# Designing a nanobody against a SecDF P1 head subdomain protein

The target is a SecDF P1 head subdomain domain-containing protein from *Rhodoplanes*.

Target sequence, possibly a single domain: MRLVVLLAAGTSAAVAEPIWLEVSQAIYGTDQRSGQAVVNFILTTAGREVFARFTAENVGRRIDIRVDGRTMLRPVVREAVNGGVGQIPVATVDEGRVLARRLGAEGARLEVEAAE

Starting nanobody, numbered sequentially along the chain: EVQLQASGGGLVQPGGSLRLSCAASGITSSILYMSWYRQAPGKQREVVATISSTGRTYYQDSVEGRFTISRDMAKNTVYLQMNSLKPEDTAVYFCNAVLFRPGFPRYWGQGTQVTVSS

Structure prediction before any mutation:
Amino acid sequence: MRLVVLLAAGTSAAVAEPIWLEVSQAIYGTDQRSGQAVVNFILTTAGREVFARFTAENVGRRIDIRVDGRTMLRPVVREAVNGGVGQIPVATVDEGRVLARRLGAEGARLEVEAAE
Amino acid sequence: EVQLQASGGGLVQPGGSLRLSCAASGITSSILYMSWYRQAPGKQREVVATISSTGRTYYQDSVEGRFTISRDMAKNTVYLQMNSLKPEDTAVYFCNAVLFRPGFPRYWGQGTQVTVSS
Repeated sequence: MRLVVLLAAGTSAAVAEPIWLEVSQAIYGTDQRSGQAVVNFILTTAGREVFARFTAENVGRRIDIRVDGRTMLRPVVREAVNGGVGQIPVATVDEGRVLARRLGAEGARLEVEAAE
Repeated sequence: EVQLQASGGGLVQPGGSLRLSCAASGITSSILYMSWYRQAPGKQREVVATISSTGRTYYQDSVEGRFTISRDMAKNTVYLQMNSLKPEDTAVYFCNAVLFRPGFPRYWGQGTQVTVSS
């Protein structure tokens, strides 16, 4: 791999751009297995296709899941996710309610990136 | 080779308007979405607006209601209509495209300066 990046003084480094996932809806609740407060997100058809390819390309790797640029979790991808759904753990149901509203009705930006 | 050509920047007074254009060439049919980013002096580059191939849009909270991203599918061109400009919108604006291909390759245009000053 021959990426030689010469960073001169005064040049801004390019920030890696995560992949945007289009959210159809988000629903707060609890994970039935653990009792953990969570937000379940449901992607659009386009978002589902993107996430399936992204996860397929990153099986076995840790990824970064962000909302409005803030990292929410860094899971390891066990297998491609083809169903277009995902889960974000939160500390409380109230925080879940707020996050679900942000992701769904308020159009917050959901993004994924390979973590390194 | 994918190339993005951004234009439309300039100097305007607060409350004014500008329309940025980003024409894409060398692209086949696999653009996933295109975005406008901006970078103010001393700050990190930040996403301002995004439009997907299906027409869904995203806006940063600070610009929602004032900026409108749109596209012309026939010209592979994305626009950013910026209304009610404020001094804090002063930045270099960059367009960006992400392709739906293995590795999700992304391409950046050259920046265009927007300055909002009285």

All structures and binding effects here are computed predictions, not measurements.

## 1. p.Arg56Phe, p.Arg106Asn

With these two binder mutations, predicted affinity decreases sharply from the starting baseline. Originally, binder Arg56 forms a salt bridge with target Glu22 and a hydrogen bond with the target's Val23 backbone, while binder Arg106 pairs with target Glu17. The variant cannot be placed reliably, but removing both positive charges opposite glutamates is a plausible cause.

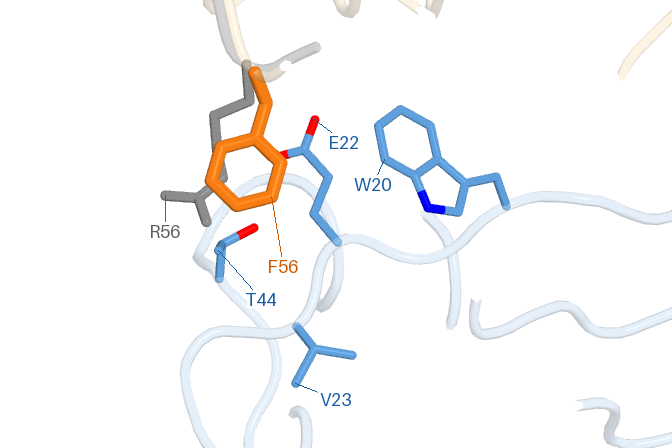
Binder p.Arg56Phe is shown with the old side chain gray, the new one orange, and target Trp20, Glu22, Val23 and Thr44 blue. These views use one predicted model apiece and draw its polar contacts as dashes; the discussion ignores those that don't recur across predictions.

## 2. p.Tyr33Trp, p.Thr54Ser, p.Asn96His, p.Pro102Arg

Predicted affinity increases, and this variant becomes the baseline. Binder Ser54 and His96 hydrogen-bond to target Glu22 and Glu17 respectively, where their predecessors made little contact. Binder Trp33 still lies against target Trp20, trading a bond to its backbone for one to Glu17. Binder Arg102, like the proline, only grazes the target.

The new bonds may outweigh losses at target Arg109 and the loss of binder Arg106's salt bridge, though no single mutation can be credited.

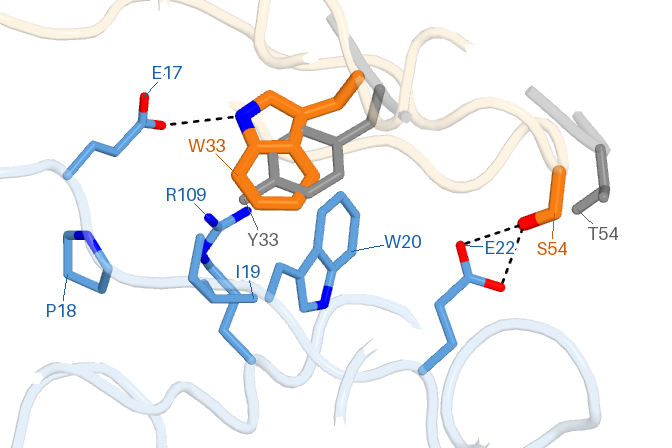
Binder p.Tyr33Trp and p.Thr54Ser appear with target Glu17, Ile19, Trp20 and Glu22.

## 3. p.Ser52Arg, p.Arg101Phe, p.Arg102Asn, p.Arg106Leu

This set brings a large decrease in predicted affinity, so the baseline stays. Binder Ser52 fits against target Trp20 and bonds to Glu22, while binder Arg106 bonds to the backbone of target Glu17. The other two positions are peripheral. Crowding by Arg52 and leucine's inability to make side-chain hydrogen bonds are possible causes, with no dependable pose to confirm them.

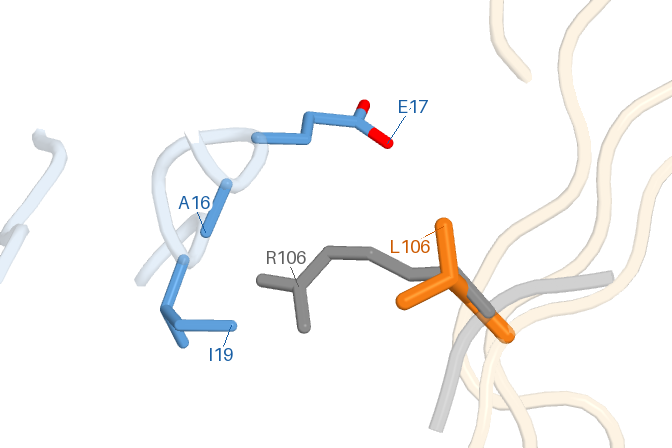
Binder p.Arg106Leu is overlaid on the baseline pose beside target Ala16, Glu17 and Ile19.

## 4. p.Thr28Ile, p.Trp33Tyr

The pair increases predicted affinity and is carried forward. Binder Tyr33 recovers its hydrogen bond to the backbone of target Trp20, while binder position 28 makes no lasting contact before or after. Binder Val47 and Thr50 regain target Arg109, and binder Arg56 gains a salt bridge to target Glu106, although the bonds from Ser54 and His96 disappear. The smaller ring may let the binder settle more favorably.

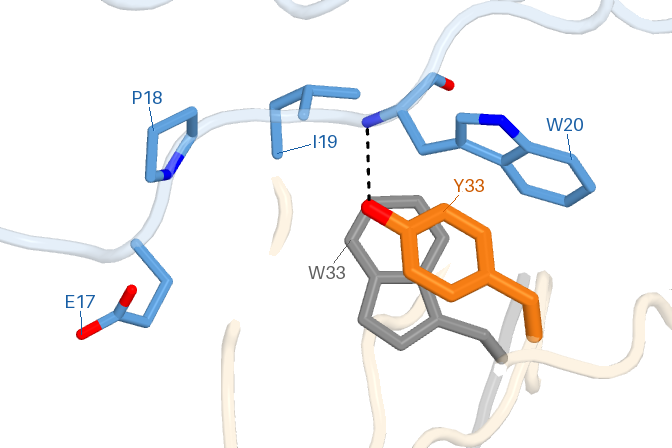
Binder p.Trp33Tyr appears with target Glu17, Pro18, Ile19 and Trp20.

## 5. p.Leu32Phe, p.Arg56Trp, p.Thr57His, p.Val98Leu

Predicted affinity decreases steeply, and the mutations are dropped. In the baseline, binder Leu32 rests on target Val50, binder Arg56 engages target Glu22, Val23 and Glu106, and the other two hardly reach the target. The variant's placement is uncertain, but every replacement is bulkier, and tryptophan lacks the charge that suits this acidic patch.

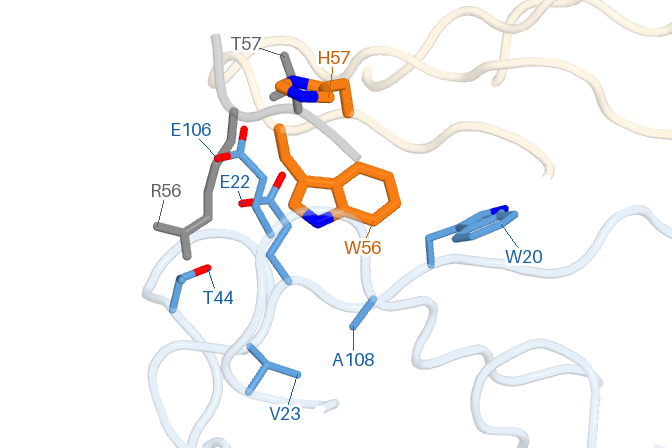
Binder p.Arg56Trp and p.Thr57His appear with target Trp20, Glu22, Val23 and Glu106.

## 6. p.Thr50Ala, p.Thr57Tyr, p.Tyr58Phe

Together these increase predicted affinity and give a new baseline. Binder Tyr57 lies against target Glu106 and hydrogen-bonds to it, where threonine scarcely reached. Binder Phe58 keeps contact with target Trp20 and Arg109 and adds Gly107. Binder Ala50 stays on Trp20 but gives up threonine's bond to Arg109.

Elsewhere, binder Tyr33 adds a bond to the backbone of target Pro18, and binder Ser54 regains target Glu22. Salt bridges from binder Arg56 and Asp61 to target Glu106 and Arg102, respectively, are lost. Broader aromatic packing and the new bonds may more than compensate.

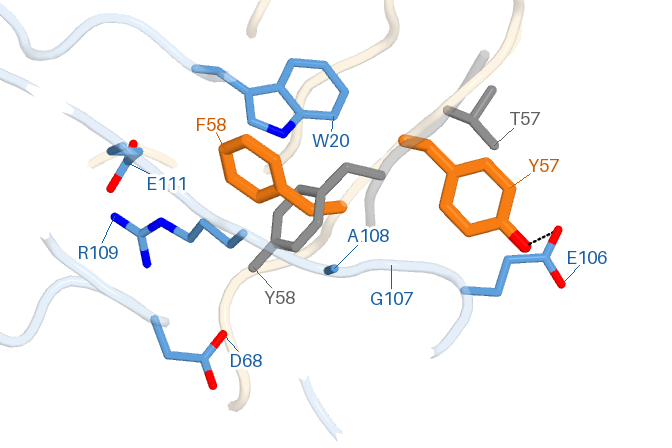
Binder p.Tyr58Phe and p.Thr57Tyr appear with target Trp20, Glu106, Gly107 and Arg109.

## 7. p.Tyr33Leu, p.Phe100Met, p.Phe104Tyr

A large decrease in predicted affinity leaves the baseline in place. Binder Phe100 and Phe104 cover the target helix around Val50 and Arg53, and binder Tyr33 bonds to the target backbone. No reliable complex emerges for the variant. Losing two rings and adding a hydroxyl near target Ile19 and Phe54 could disturb both patches.

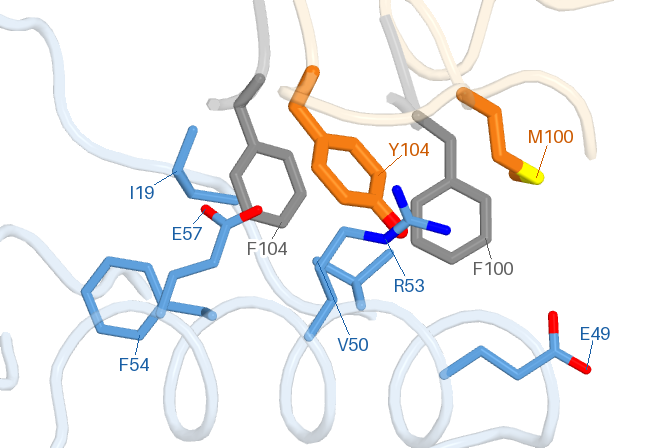
Binder p.Phe104Tyr and p.Phe100Met are overlaid on the baseline pose beside target Ile19, Val50, Arg53 and Phe54.

## 8. p.Ser54Asn, p.Arg102Asn

Predicted affinity is essentially unchanged, and the baseline is kept. Binder Asn54 preserves serine's hydrogen bond to target Glu22 and adds some packing there. Binder position 102 only brushes target Arg53 and Glu57 with either residue. Both changes seem tolerated because the existing interactions survive.

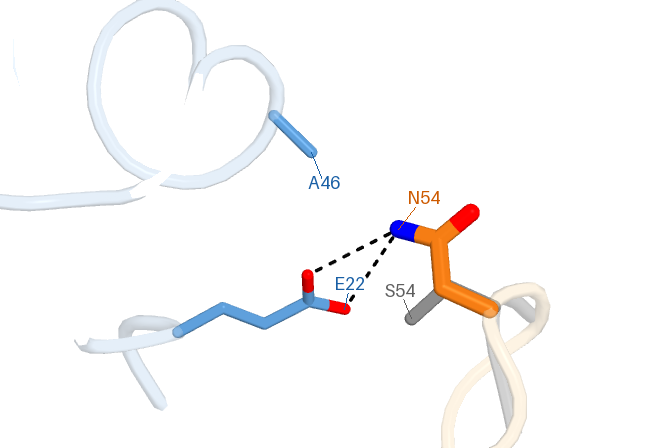
Binder p.Ser54Asn appears with target Glu22 and Ala46.

## 9. p.Tyr33Thr, p.Tyr57Phe, p.Arg101Tyr, p.Gly103Glu

Here predicted affinity decreases greatly, and nothing is retained. Without a trustworthy pose, the baseline offers the only clues. Binder Thr33 is probably too short to reach the target backbone, and Phe57 lacks a hydroxyl for target Glu106. Binder Gly103 bonds through its backbone to target Glu57, so a glutamate there may be repelled. Binder Arg101 has little contact to lose.

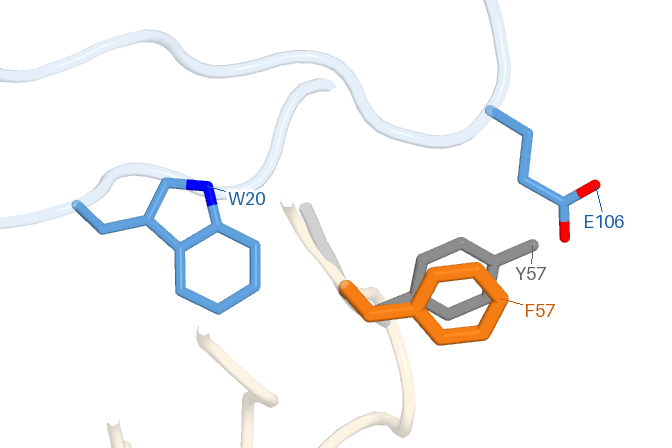
Binder p.Tyr57Phe is overlaid on the baseline pose beside target Trp20 and Glu106.

## 10. p.Leu32Met, p.Tyr33Met, p.Tyr57Met, p.Phe100Arg

These mutations sharply decrease predicted affinity and are discarded. They alter the binder's contact with target Val50 and remove rings that lay against target Trp20, Glu106 and the helix. The new geometry is unresolved, but methionine cannot donate the tyrosines' hydrogen bonds, and binder Arg100 might repel target Arg53.

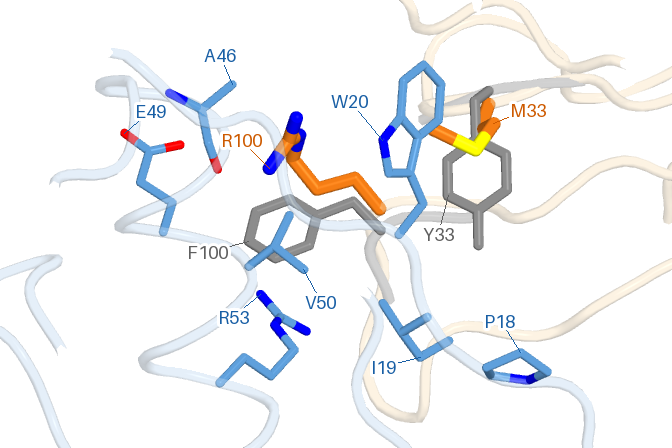
Binder p.Tyr33Met and p.Phe100Arg are overlaid on the baseline pose beside target Pro18, Trp20, Val50 and Arg53.

## 11. p.Phe58Arg, p.Phe100Ile, p.Arg106Tyr

Predicted affinity decreases markedly, so the baseline stands. Binder Arg58 keeps phenylalanine's neighbors but brings positive charge close to target Arg109. Binder Ile100 still touches target Glu49 and Val50 but no longer Arg53. Binder Tyr106 rests on target Glu17 without arginine's salt bridge or backbone bond. Repulsion, reduced packing and lost charge pairing may all contribute.

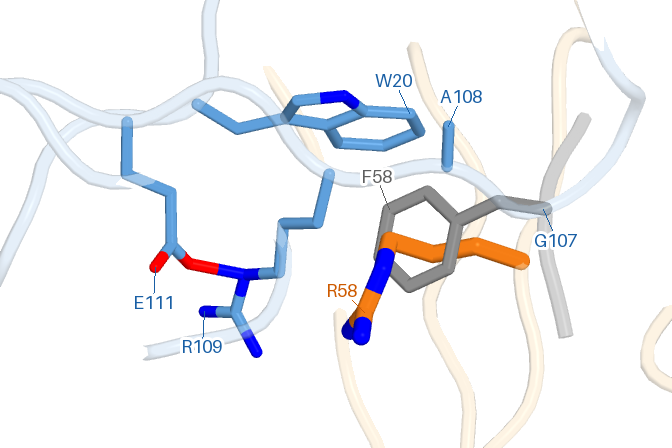
Binder p.Phe58Arg appears with target Trp20, Gly107, Arg109 and Glu111.

## 12. p.Ala50Leu, p.Arg56Trp, p.Phe58Met

The result is a large decrease in predicted affinity, and the variant is set aside. All three binder positions still contact target Trp20. However, Trp56 lacks arginine's salt bridge to target Glu22 and its bond to the Val23 backbone, and binder Ser52 loses both Trp20 and Glu22. Nonpolar contact apparently cannot replace this polar network.

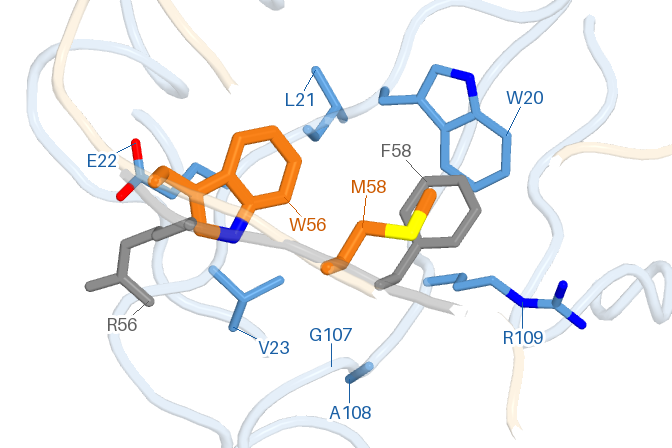
Binder p.Arg56Trp and p.Phe58Met appear with target Trp20, Leu21, Glu22 and Arg109.

## 13. p.Ala50Asn, p.Ser54Asn, p.Phe100Arg

Predicted affinity decreases strongly, leaving the baseline unchanged. The variant has no convincing pose. Since binder Asn54 is tolerated in step 8, suspicion falls on the others: Asn50 puts a polar amide where alanine met target Trp20, and Arg100 replaces a ring with positive charge near target Arg53.

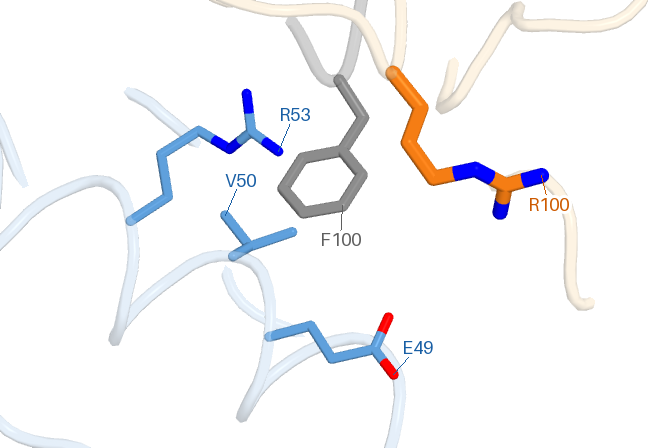
Binder p.Phe100Arg is overlaid on the baseline pose beside target Glu49, Val50 and Arg53.

## 14. p.Arg56Pro, p.Arg101Ile

This pair greatly decreases predicted affinity and is not kept. Binder Arg101 only skims the target helix, whereas Arg56 engages target Trp20, Glu22 and Val23. Proline cannot reproduce arginine's polar bonds and may distort the CDR2 loop. It is the likelier cause, although the variant cannot be positioned with confidence.

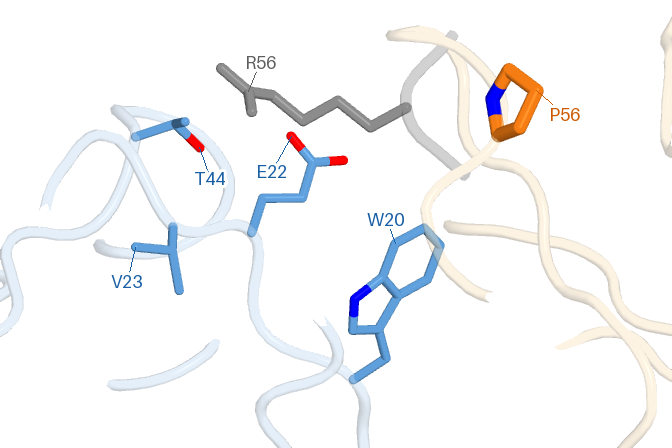
Binder p.Arg56Pro is overlaid on the baseline pose beside target Trp20, Glu22 and Val23.

## 15. p.Leu32Tyr, p.Tyr33Phe, p.Phe58Tyr

Predicted affinity stays about level, and the baseline remains. Binder Phe33 keeps its ring on target Trp20 but loses tyrosine's backbone bonds, while binder Tyr32 now bonds to the Trp20 backbone. Binder Tyr58 adds a bond to target Glu111, and binder Tyr37 and His96 gain bonds to target Ala16 and Glu17. Binder Arg56 and Arg106 lose their salt bridges, so gains and losses appear to cancel.

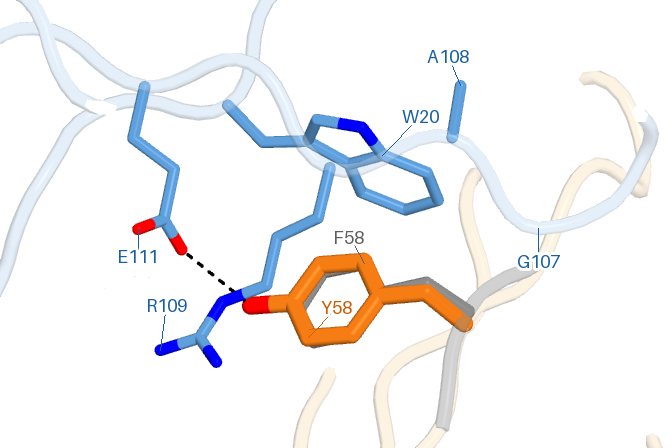
Binder p.Phe58Tyr appears with target Trp20, Gly107, Arg109 and Glu111.

## 16. p.Tyr33Arg, p.Arg56Lys

A steep decrease in predicted affinity follows, and neither mutation is kept. Binder Arg33 gains a salt bridge to target Glu17, but binder Arg106 loses its own, and the bond to target Trp20's backbone disappears. Binder Lys56 merely touches target Glu22, without arginine's salt bridge or backbone bond. This suggests that side-chain geometry matters as well as charge.

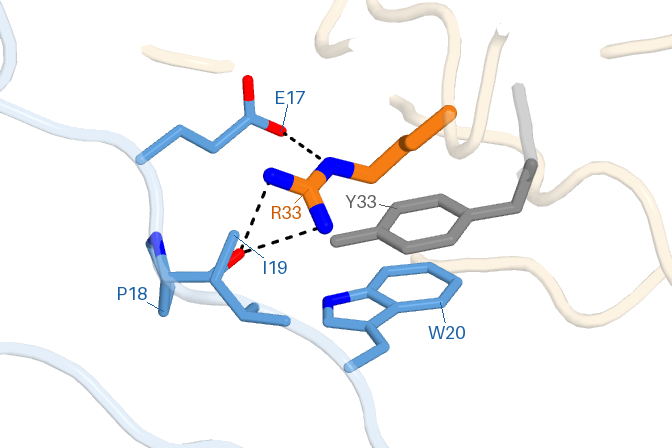
Binder p.Tyr33Arg appears with target Glu17, Pro18, Ile19 and Trp20.

## 17. p.Tyr33Ile, p.Ala50Glu, p.Arg56Lys

Predicted affinity decreases sharply, and the baseline holds. All three original binder residues contact target Trp20. No dependable pose is available, but Ile33 lacks the ring and hydroxyl, Glu50 may bury a charge against the tryptophan, and Lys56 may again miss arginine's bonds.

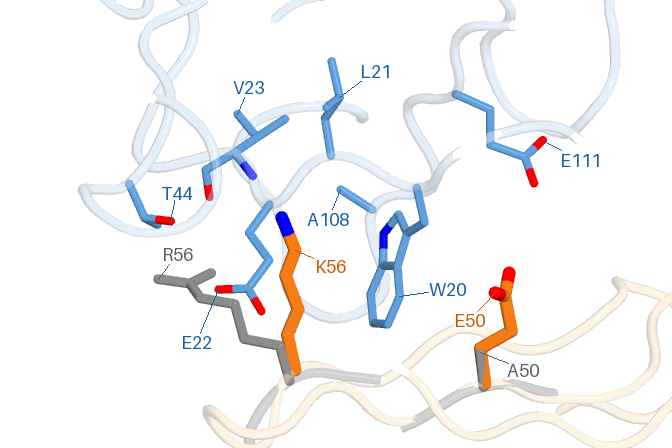
Binder p.Arg56Lys and p.Ala50Glu are overlaid on the baseline pose beside target Trp20, Glu22, Val23 and Glu111.

## The resulting design and what the target favors

The best design comes from step 6, with a confidently modelled interface and predicted affinity far above the start. It carries p.Thr28Ile, p.Thr50Ala, p.Thr54Ser, p.Thr57Tyr, p.Tyr58Phe, p.Asn96His and p.Pro102Arg.

Final sequence: EVQLQASGGGLVQPGGSLRLSCAASGIISSILYMSWYRQAPGKQREVVAAISSSGRYFYQDSVEGRFTISRDMAKNTVYLQMNSLKPEDTAVYFCHAVLFRRGFPRYWGQGTQVTVSS

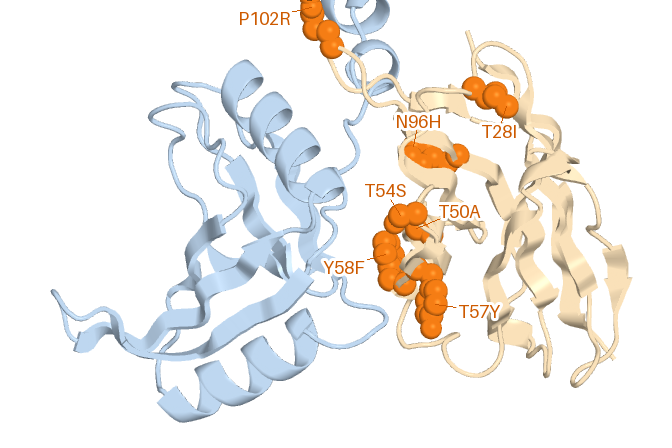
The final complex shows the target in pale blue and the binder in pale orange, with side chains that differ from the start as orange spheres.

Every step changes several residues, so preferences at single positions are inferences. Around target Trp20, the predictions favor aromatic rings at binder positions 33 and 58, a small residue at 50, and a tyrosine able to reach the target backbone.

For the target's glutamates, they favor well-placed hydrogen-bond donors: binder Ser52, Arg56 and serine or asparagine at 54 for Glu22, Tyr57 for Glu106, and Arg106 for Glu17. Along the target helix, they favor keeping binder Phe100, Gly103 and Phe104, while peripheral position 102 accepts arginine or asparagine.

The predictions argue against replacing binder Arg56, even with lysine, or removing the rings at 33, 58 and 100. They also disfavor enlarging binder positions 50 and 52 with bulky side chains, and placing positive charge beside target Arg53 or Arg109.